Designing a nanobody against an actinomycete acyl carrier protein

The target is the Actinomycetes protein annotated as acetyl-CoA carboxylase, biotin carboxylase subunit/minimal PKS acyl carrier protein, possibly just one domain of it.

Target sequence: MRFTIDDLMQLLVSKVGLPSDMRTQDPGKTFGDLGLDSLAFLQLQSELQEAYGFELPDDRPLAFSVGDMTAAINERLSRDEEPAA

Starting nanobody, numbered sequentially along the chain: QVQLQESGGGLVMTGGSLRLSCAVSGRGSRNYAIAWFRQAPGKEREFVSGMTPTGRSTYSADSVKDRFTISRDKTKNTVYLQMNSLKPEDTAVYYCAAAFVLEILIDYPGSPNIYWGQGTQVTVSS

Folding the sequences together gives this model.
Amino acid sequence: MRFTIDDLMQLLVSKVGLPSDMRTQDPGKTFGDLGLDSLAFLQLQSELQEAYGFELPDDRPLAFSVGDMTAAINERLSRDEEPAA
Amino acid sequence: QVQLQESGGGLVMTGGSLRLSCAVSGRGSRNYAIAWFRQAPGKEREFVSGMTPTGRSTYSADSVKDRFTISRDKTKNTVYLQMNSLKPEDTAVYYCAAAFVLEILIDYPGSPNIYWGQGTQVTVSS
């Protein structure tokens, strides 16, 4: 099971302030292309930390494409996977 | 694939208590937010209570927030719904559901990104 661009869009709309009409399926759109700023990226980090216990790289947050953000989230979720007990 | 199996439903008297269980299995299942929904005959399925994957945050519908508590047992990967002070209006099929983002469960329950269990019947008699 993979975290999708749709999952990311819903998190951004619900918790980060993305207007619902700015949702995208285009993996090449960047965080900045969505009209979100550095404070919105900090909010996203806070939400990821609260939900999953990790943060994304933040070197150039506004240039981070939604495809790359989704891939980074999936990489971190796979580290936290636990075998069925 | 995430799999969800509800149990613990049954018949209970008004004012009684019941604990529902949602056994969550499958690869990556600990990374899902889990919520309970219910559907009474002839009504739309409605959100009852949910929690983030870590369990640090929970949300409950106003109609149940003082009576129902959601919790999890990390060792069994099982999410519980403790239902107290039950009323006839609580009679429904209760479903557990999973999504990566809790707000999908709360705000967009028609989303194709939700996994659903098969449901367990709760009947509250007078």
């Amino acid at each position: 099971m993979r975290f999708t661009i749709d999952d990311l869009m819903q998190l951004l709309v619900s918790k980060v302030g993305l207007p619902s009409d700015m949702r995208t399926q285009d993996p090449g759109k960047t965080f900045g292309d969505l009209g979100l700023d550095s404070l919105a990226f900090l909010q996203l980090q806070s939400e990821l930390q609260e939900a999953y216990g990790f943060e994304l790289p933040d070197d150039r947050p506004l240039a981070f494409s939604v495809g790359d953000m989704t891939a980074a989230i999936n990489e971190r979720l796979s580290r936290d996977e636990e075998p069925a007990a | 694939q995430v799999q969800l199996q509800e149990s613990g439903g049954g018949l209970v008297m008004t004012g009684g208590s019941l604990r529902l269980s949602c056994a969550v299995s499958g690869r990556g299942s600990r990374n899902y937010a889990i919520a309970w929904f219910r559907q009474a005959p002839g009504k739309e399925r409605e959100f009852v209570s949910g929690m983030t994957p870590t369990g640090r945050s929970t949300y409950s519908a106003d109609s149940v927030k003082d009576r129902f508590t959601i919790s999890r047992d990390k060792t069994k990967n099982t999410v519980y719904l403790q239902m107290n002070s039950l009323k006839p209006e609580d009679t429904a099929v209760y479903y557990c559901a999973a999504a990566f983002v809790l707000e999908i469960l709360i705000d967009y329950p028609g989303s194709p990104n939700i996994y659903w269990g098969q449901g367990t019947q709760v009947t509250v008699s007078s």

All structures and outcomes here come from computed predictions rather than measurements.

Introduce Phe100→Met in the nanobody's CDR3 and what you get is a large improvement in predicted binding. Phe100 lies against the target's Met1, Arg2, Phe3, Asp7 and Leu77. Methionine keeps only the Phe3 and Asp7 packing, plus a backbone hydrogen bond to target Tyr52. CDR1 loosens its hold on target Glu81 and Glu82, while CDR2 gains contact with target Ala51. A flexible side chain may let the nanobody settle more comfortably. This becomes the parent sequence.

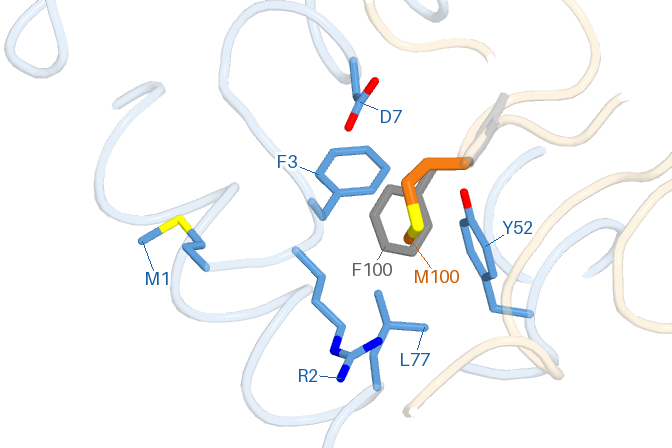
Phe100→Met, with the old side chain in gray, the new one in orange, and target residues including Phe3, Asp7 and Tyr52 in blue. The close-ups each come from a single predicted structure, whose polar contacts are dashed; the text goes by what most predictions agree on, which may be fewer bonds.

Predicted binding with Thr54→Leu/Ser57→Arg, both in CDR2, improves. Leu54 gives up threonine's hydrogen bond to the backbone of target Glu50 but still rests on Ala51 and Tyr52, which suit a hydrophobic side chain. Arg57 turns serine's hydrogen bond with Glu50 into a salt bridge, despite the target's positive Lys15 nearby. Either could be responsible, and both carry forward.

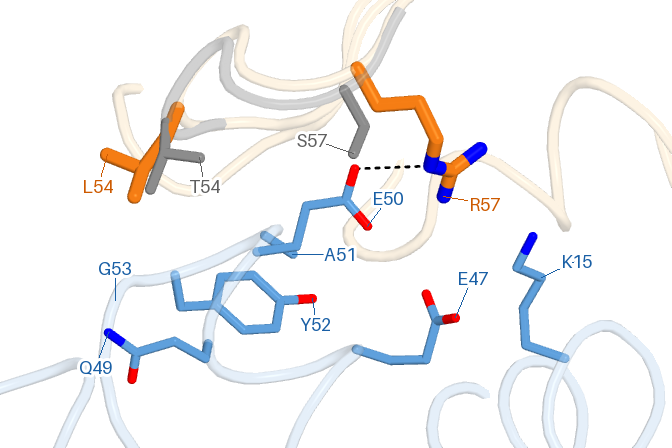
Thr54→Leu/Ser57→Arg near target Lys15, Glu50, Ala51 and Tyr52.

Looking at Gly28→Lys/Asn31→Ile in CDR1, the predicted verdict is strongly unfavorable. Lys28 replaces a backbone hydrogen bond to target Glu81 with a salt bridge, and Ile31 touches target Leu77 just as asparagine does. These contacts don't explain the drop, though losing a flexible glycine might strain the loop. The parent sequence stays.

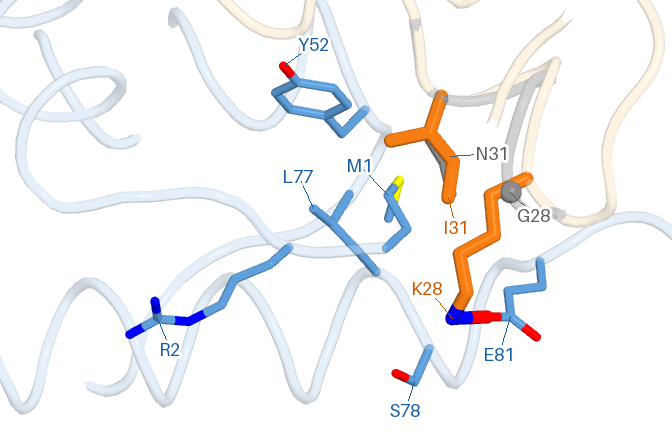
Gly28→Lys/Asn31→Ile near target Leu77 and Glu81.

Against the parent sequence, Ile104→Val in CDR3 is predicted to bind more strongly. Isoleucine reaches both Asp7 and Gln10 on a target helix, whereas the shorter valine meets only Gln10. The nanobody's Met100 also shifts from target Asp7 to Leu77. Moving hydrophobic bulk away from a charged residue may be what helps. Val104 is kept.

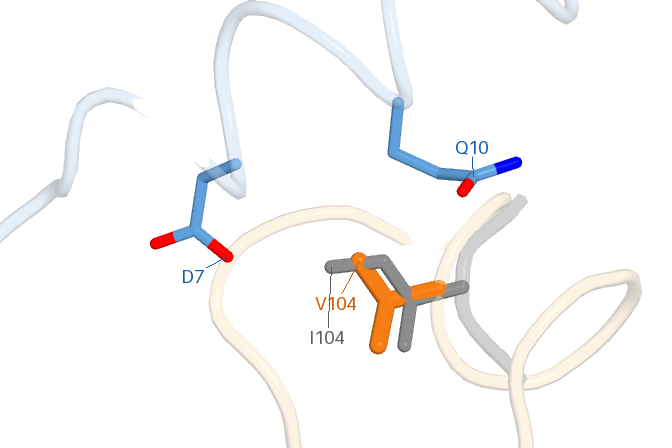
Ile104→Val beside target Asp7 and Gln10.

Introduce Thr52→Ser/Glu103→Tyr and the predicted result is better binding. In CDR2, Ser52 preserves threonine's hydrogen bond to target Glu50. In CDR3, Tyr103 keeps glutamate's contacts with target Ser14 and Lys15 and adds Leu11, a nonpolar surface well suited to a ring. That is a plausible source of the gain, though the mutations arrive together. Both join the parent sequence.

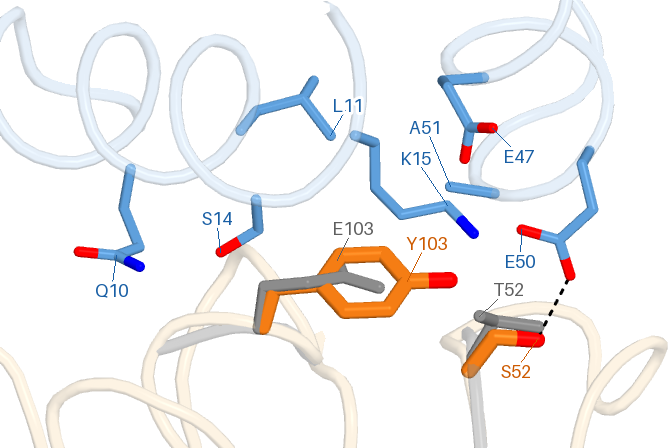
Thr52→Ser/Glu103→Tyr near target Leu11, Ser14, Lys15 and Glu50.

Modelled binding with Arg56→Ser in CDR2 worsens. Arginine lies along target Glu50 and hydrogen bonds to the backbone of Gln49. Serine bonds to the side chain and backbone of Glu50, but loses both the packing and the link to Gln49. Reach seems to matter here, and Arg56 stays.

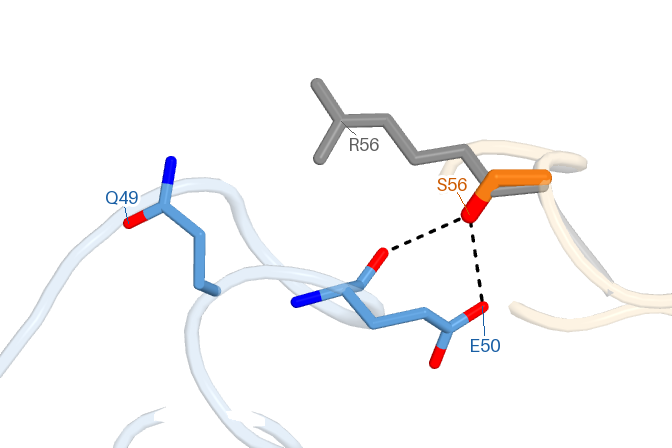
Arg56→Ser beside target Gln49 and Glu50.

For Arg57→Ser, the predicted verdict is unfavorable. In the current parent, Arg57 forms its salt bridge with target Glu47 while lying against Glu50 and making a backbone hydrogen bond with it. Serine manages only a hydrogen bond to Glu50. This reversal suggests that arginine contributed to the earlier CDR2 gain, and it is retained.

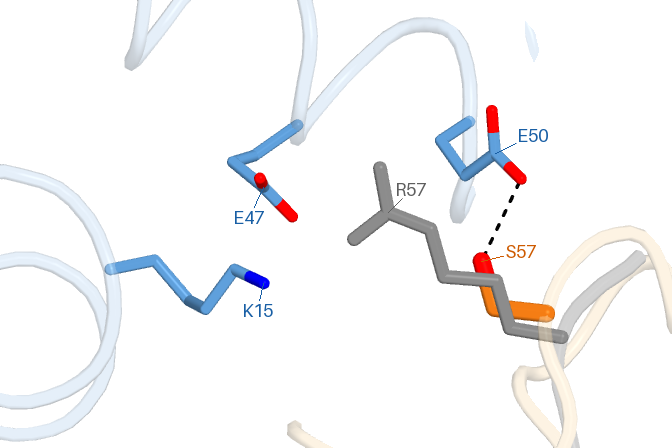
Arg57→Ser near target Lys15, Glu47 and Glu50.

Compared with the parent sequence, Asp107→Gly in CDR3 is predicted to be weaker. Aspartate hydrogen bonds to target Ser14, while glycine only grazes Gln10. A new backbone hydrogen bond between the nanobody's Tyr103 and target Gln10 apparently cannot compensate, and glycine may also loosen the loop. Asp107 remains.

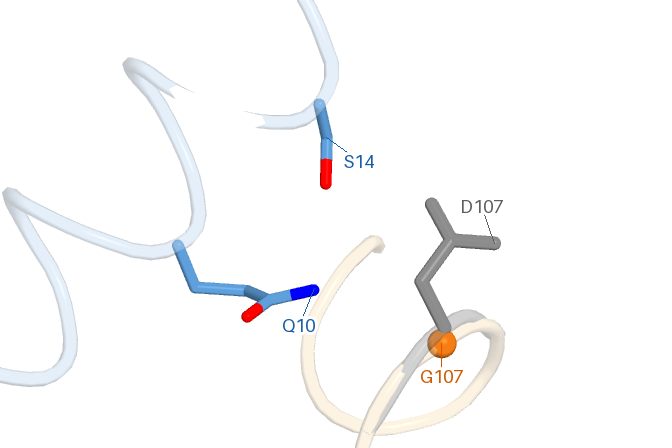
Asp107→Gly beside target Gln10 and Ser14.

Introduce Tyr103→Gln and what you get is a steep decline in predicted binding. Glutamine still meets target Ser14 and Lys15 but loses Leu11, the same pattern glutamate showed here. A flexible polar side chain seems a poor substitute for a ring over that leucine, so tyrosine stays.

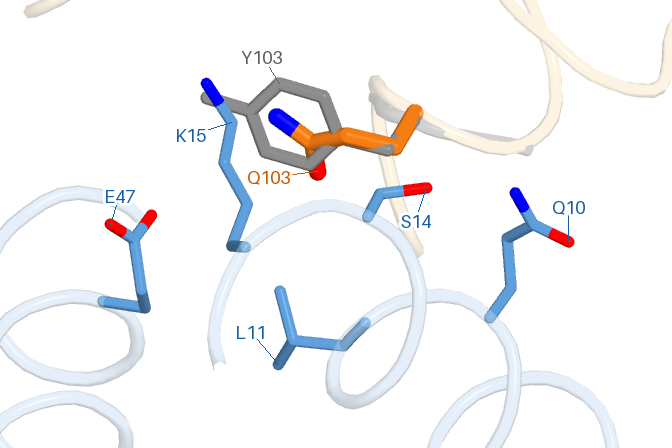
Tyr103→Gln near target Leu11, Ser14 and Lys15.

Predicted binding with Leu54→Ser/Tyr103→Phe worsens. Phe103 covers the same target residues as tyrosine. Ser54 trades packing on target Ala51 and Tyr52 for hydrogen bonds to Glu50, and the nanobody's Arg56 and Arg57 lose some of their grip on that helix. The visible damage is in CDR2, but the missing tyrosine hydroxyl could matter too. Neither mutation is kept.

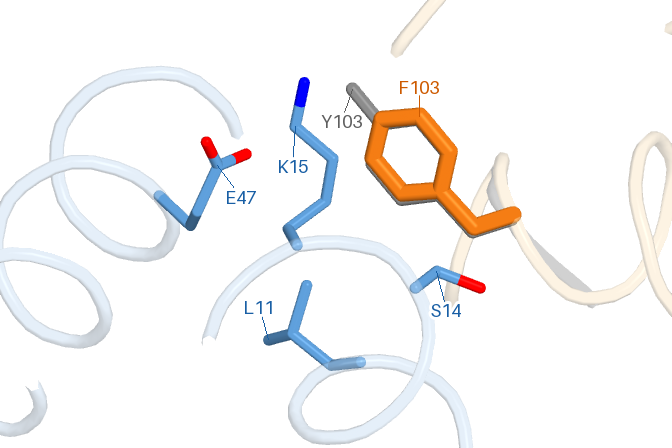
Tyr103→Phe near target Leu11, Ser14 and Lys15.

Looking at Pro53→Leu/Arg57→Tyr in CDR2, the computed verdict is heavily unfavorable. The variant cannot be placed reliably on the target, so its contacts are unknown. It removes a rigid proline that sits against target Ala51 and Tyr52, along with the charge that pairs with Glu47. Either loss could unsettle binding, and the parent stands.

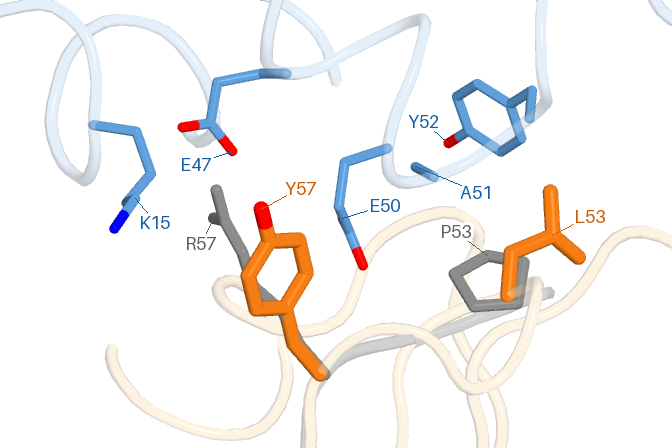
Pro53→Leu/Arg57→Tyr overlaid on the parent's pose, near target Glu47, Glu50, Ala51 and Tyr52.

Next to the parent sequence, Tyr103→Ala is predicted to bind more weakly. Alanine merely brushes target Gln10 and Ser14, giving up the packing on Leu11 and Lys15. This again points to the value of the ring, although the contacts don't explain why alanine costs less than glutamine. Tyr103 is retained.

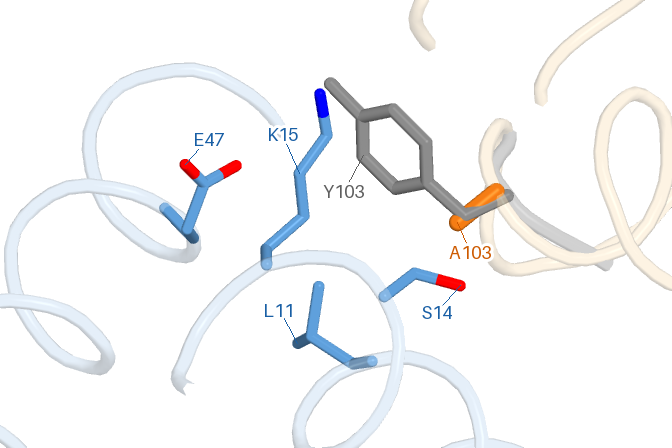
Tyr103→Ala near target Leu11, Ser14 and Lys15.

Introduce Asn31→His in CDR1 and predicted binding hardly shifts. Histidine keeps asparagine's contact with target Leu77, adds Tyr52 and hydrogen bonds to Glu81. Meanwhile, the nanobody's Leu54 loses its backbone hydrogen bond to target Ala51. The gains and the loss may cancel, and the parent keeps Asn31.

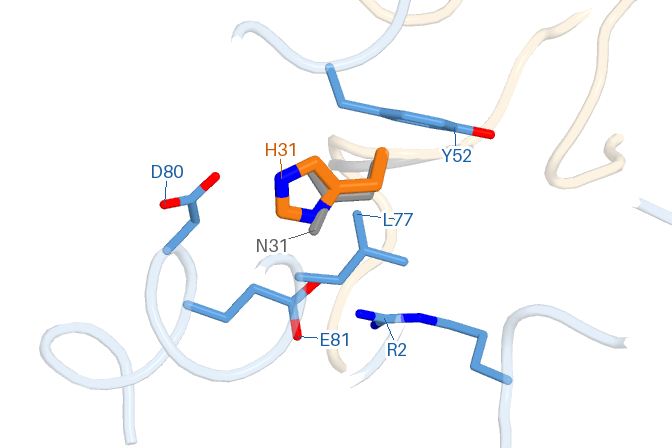
Asn31→His near target Tyr52, Leu77 and Glu81.

Expected binding with Arg57→Tyr alone worsens sharply. Tyrosine finds no stable contact where arginine engages target Glu47 and Glu50. The whole nanobody shifts, and its Met100 comes off target Leu77. A neutral ring seems unsuited to this acidic patch, which could also account for the drop when it accompanied Pro53→Leu. Arginine stays.

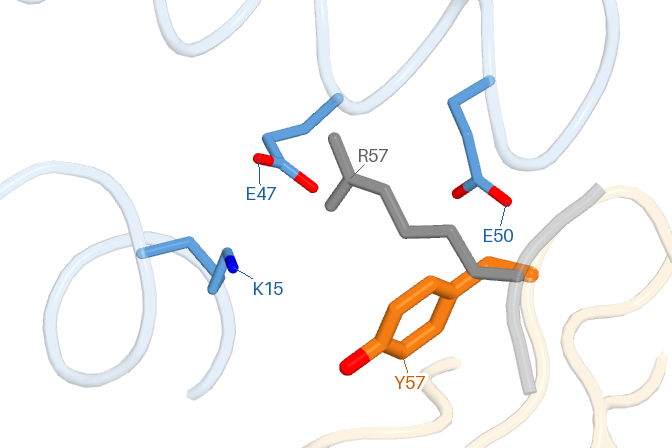
Arg57→Tyr near target Lys15, Glu47 and Glu50.

For Leu54→Tyr/Tyr103→Met, the predicted verdict is strongly unfavorable. No dependable binding arrangement emerges. Tyrosine may be too bulky where leucine fits against target Ala51 and Tyr52, and methionine lacks the ring that spans Leu11, Ser14 and Lys15. The effects cannot be separated, and both mutations are dropped.

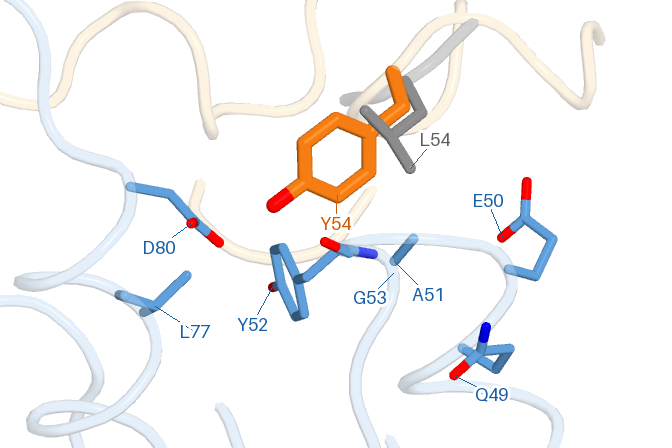
Leu54→Tyr overlaid on the parent's pose, near target Glu50, Ala51 and Tyr52.

Against the parent sequence, Arg57→Ile/Tyr59→Trp in CDR2 is predicted to be much weaker. Isoleucine touches target Glu50 but cannot form a salt bridge with Glu47. Tyr59 only skims target Lys15, and tryptophan makes no lasting contact. The nanobody's Ser52 and Met100 also lose hold of target Glu50 and Leu77, respectively. Losing arginine is a likely cause, though tryptophan may contribute. The parent is unchanged.

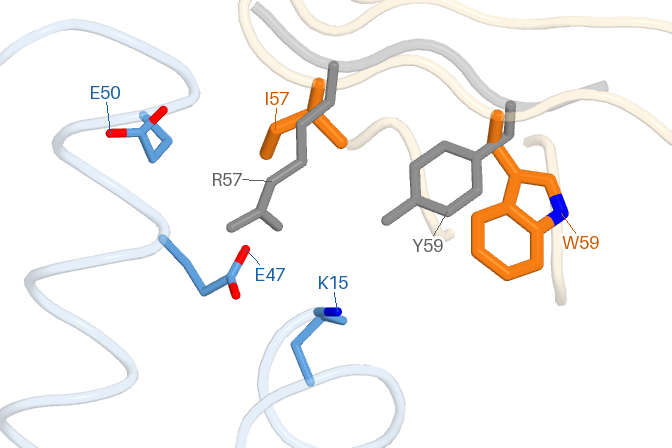
Arg57→Ile/Tyr59→Trp near target Lys15, Glu47 and Glu50.

Introduce Ser52→Thr/Tyr103→Phe and what you get is a decline in predicted binding. Thr52 loses serine's hydrogen bond to target Glu50, although threonine made that bond in an earlier parent. Phe103 preserves tyrosine's packing, while the nanobody's Met100 slips off target Leu77. Both variants with Phe103 fall short, hinting that the hydroxyl helps, but neither isolates it. Ser52 and Tyr103 stay.

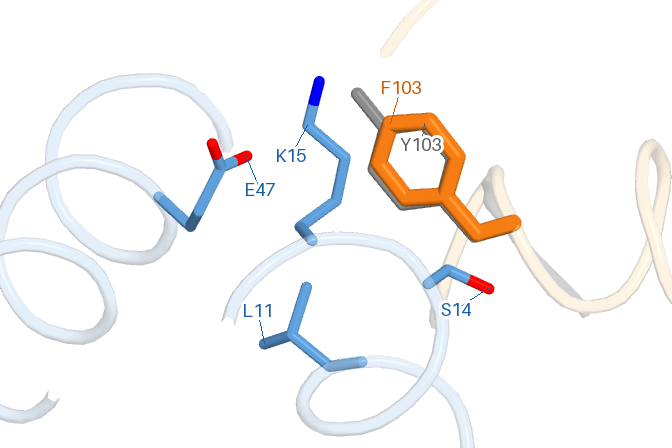
Tyr103→Phe beside target Leu11, Ser14, Lys15 and Glu47.

Modelled binding with Asn31→Phe/Arg56→Trp worsens greatly. The complex is too uncertain for its contacts to be read. Large rings replace an asparagine beside target Leu77 and an arginine that engages Gln49 and Glu50. Crowding or the loss of arginine's polar reach could be responsible, and neither mutation carries forward.

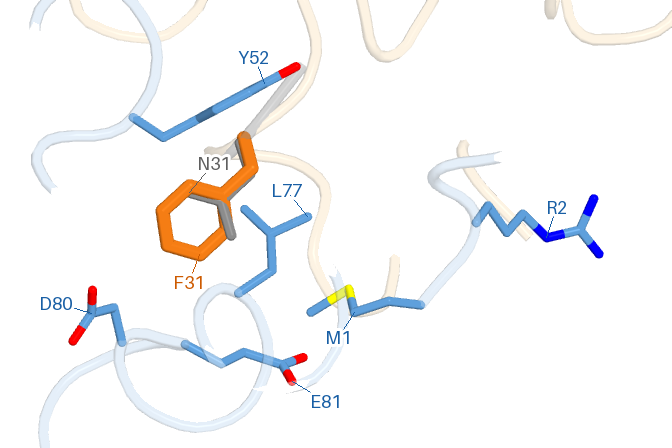
Asn31→Phe near target Tyr52, Leu77 and Glu81.

Looking at Arg57→Asn, the predicted verdict is very unfavorable. Short and uncharged, asparagine loses the salt bridge to target Glu47 and scarcely reaches Glu50, and the nanobody's Ser52 loses its own bond to Glu50. Serine does bond to that glutamate from position 57, which may be why it costs less. Arg57 is kept.

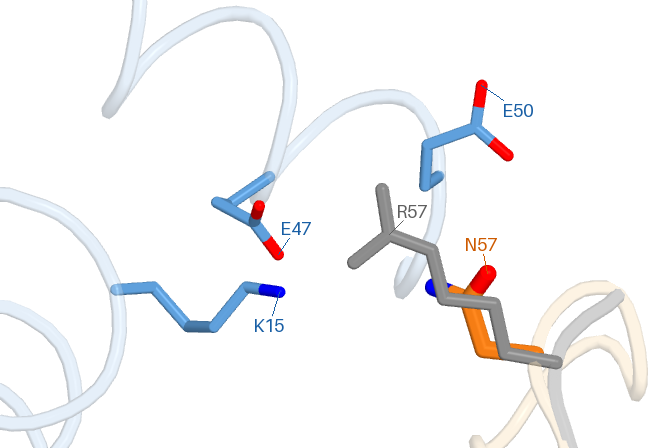
Arg57→Asn near target Lys15, Glu47 and Glu50.

The best design overall carries Thr52→Ser/Thr54→Leu/Ser57→Arg/Phe100→Met/Glu103→Tyr/Ile104→Val. It has a confidently modelled interface and is predicted to bind far better than the starting nanobody.

Final sequence: QVQLQESGGGLVMTGGSLRLSCAVSGRGSRNYAIAWFRQAPGKEREFVSGMSPLGRRTYSADSVKDRFTISRDKTKNTVYLQMNSLKPEDTAVYYCAAAMVLYVLIDYPGSPNIYWGQGTQVTVSS

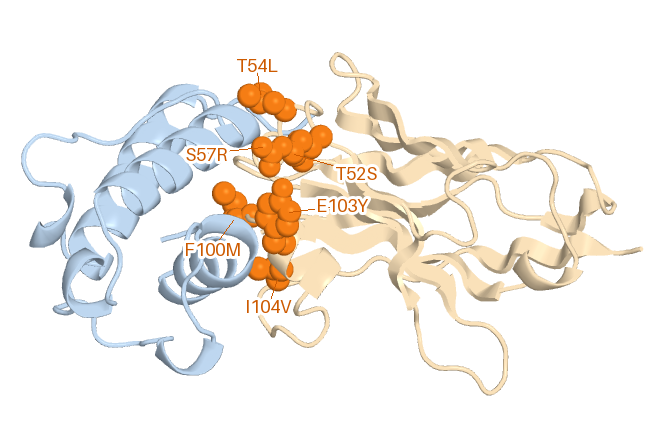
The final complex, with the target in pale blue, the nanobody in pale orange and side chains that differ from the start as orange spheres.

For this target, the predictions favor an interface carried by CDR2 and CDR3. CDR2 faces the helical stretch from target Glu47 to Tyr52. The clearest preference is for a long, positive arginine at nanobody position 57 to meet Glu47 and Glu50, supported by Arg56 reaching Gln49 and Ser52 bonding to Glu50. Pro53 and Leu54 supply moderately sized nonpolar cover for target Ala51 and Tyr52, though the evidence for them comes only from paired mutations.

In CDR3, the predictions favor a flexible methionine at 100 against target Arg2, Phe3, Tyr52 and Leu77, and a tyrosine ring at 103 across Leu11, Ser14 and Lys15. They also favor a compact valine at 104 beside target Gln10, and an aspartate at 107 to hydrogen bond with Ser14.

They argue against neutral replacements for Arg57, shortening Arg56, and losing the ring at 103 or the side chain at 107. Paired mutations that put bulkier residues into CDR1 or CDR2 also tend to fare badly, and extra CDR1 contacts with target Glu81 bring no predicted benefit.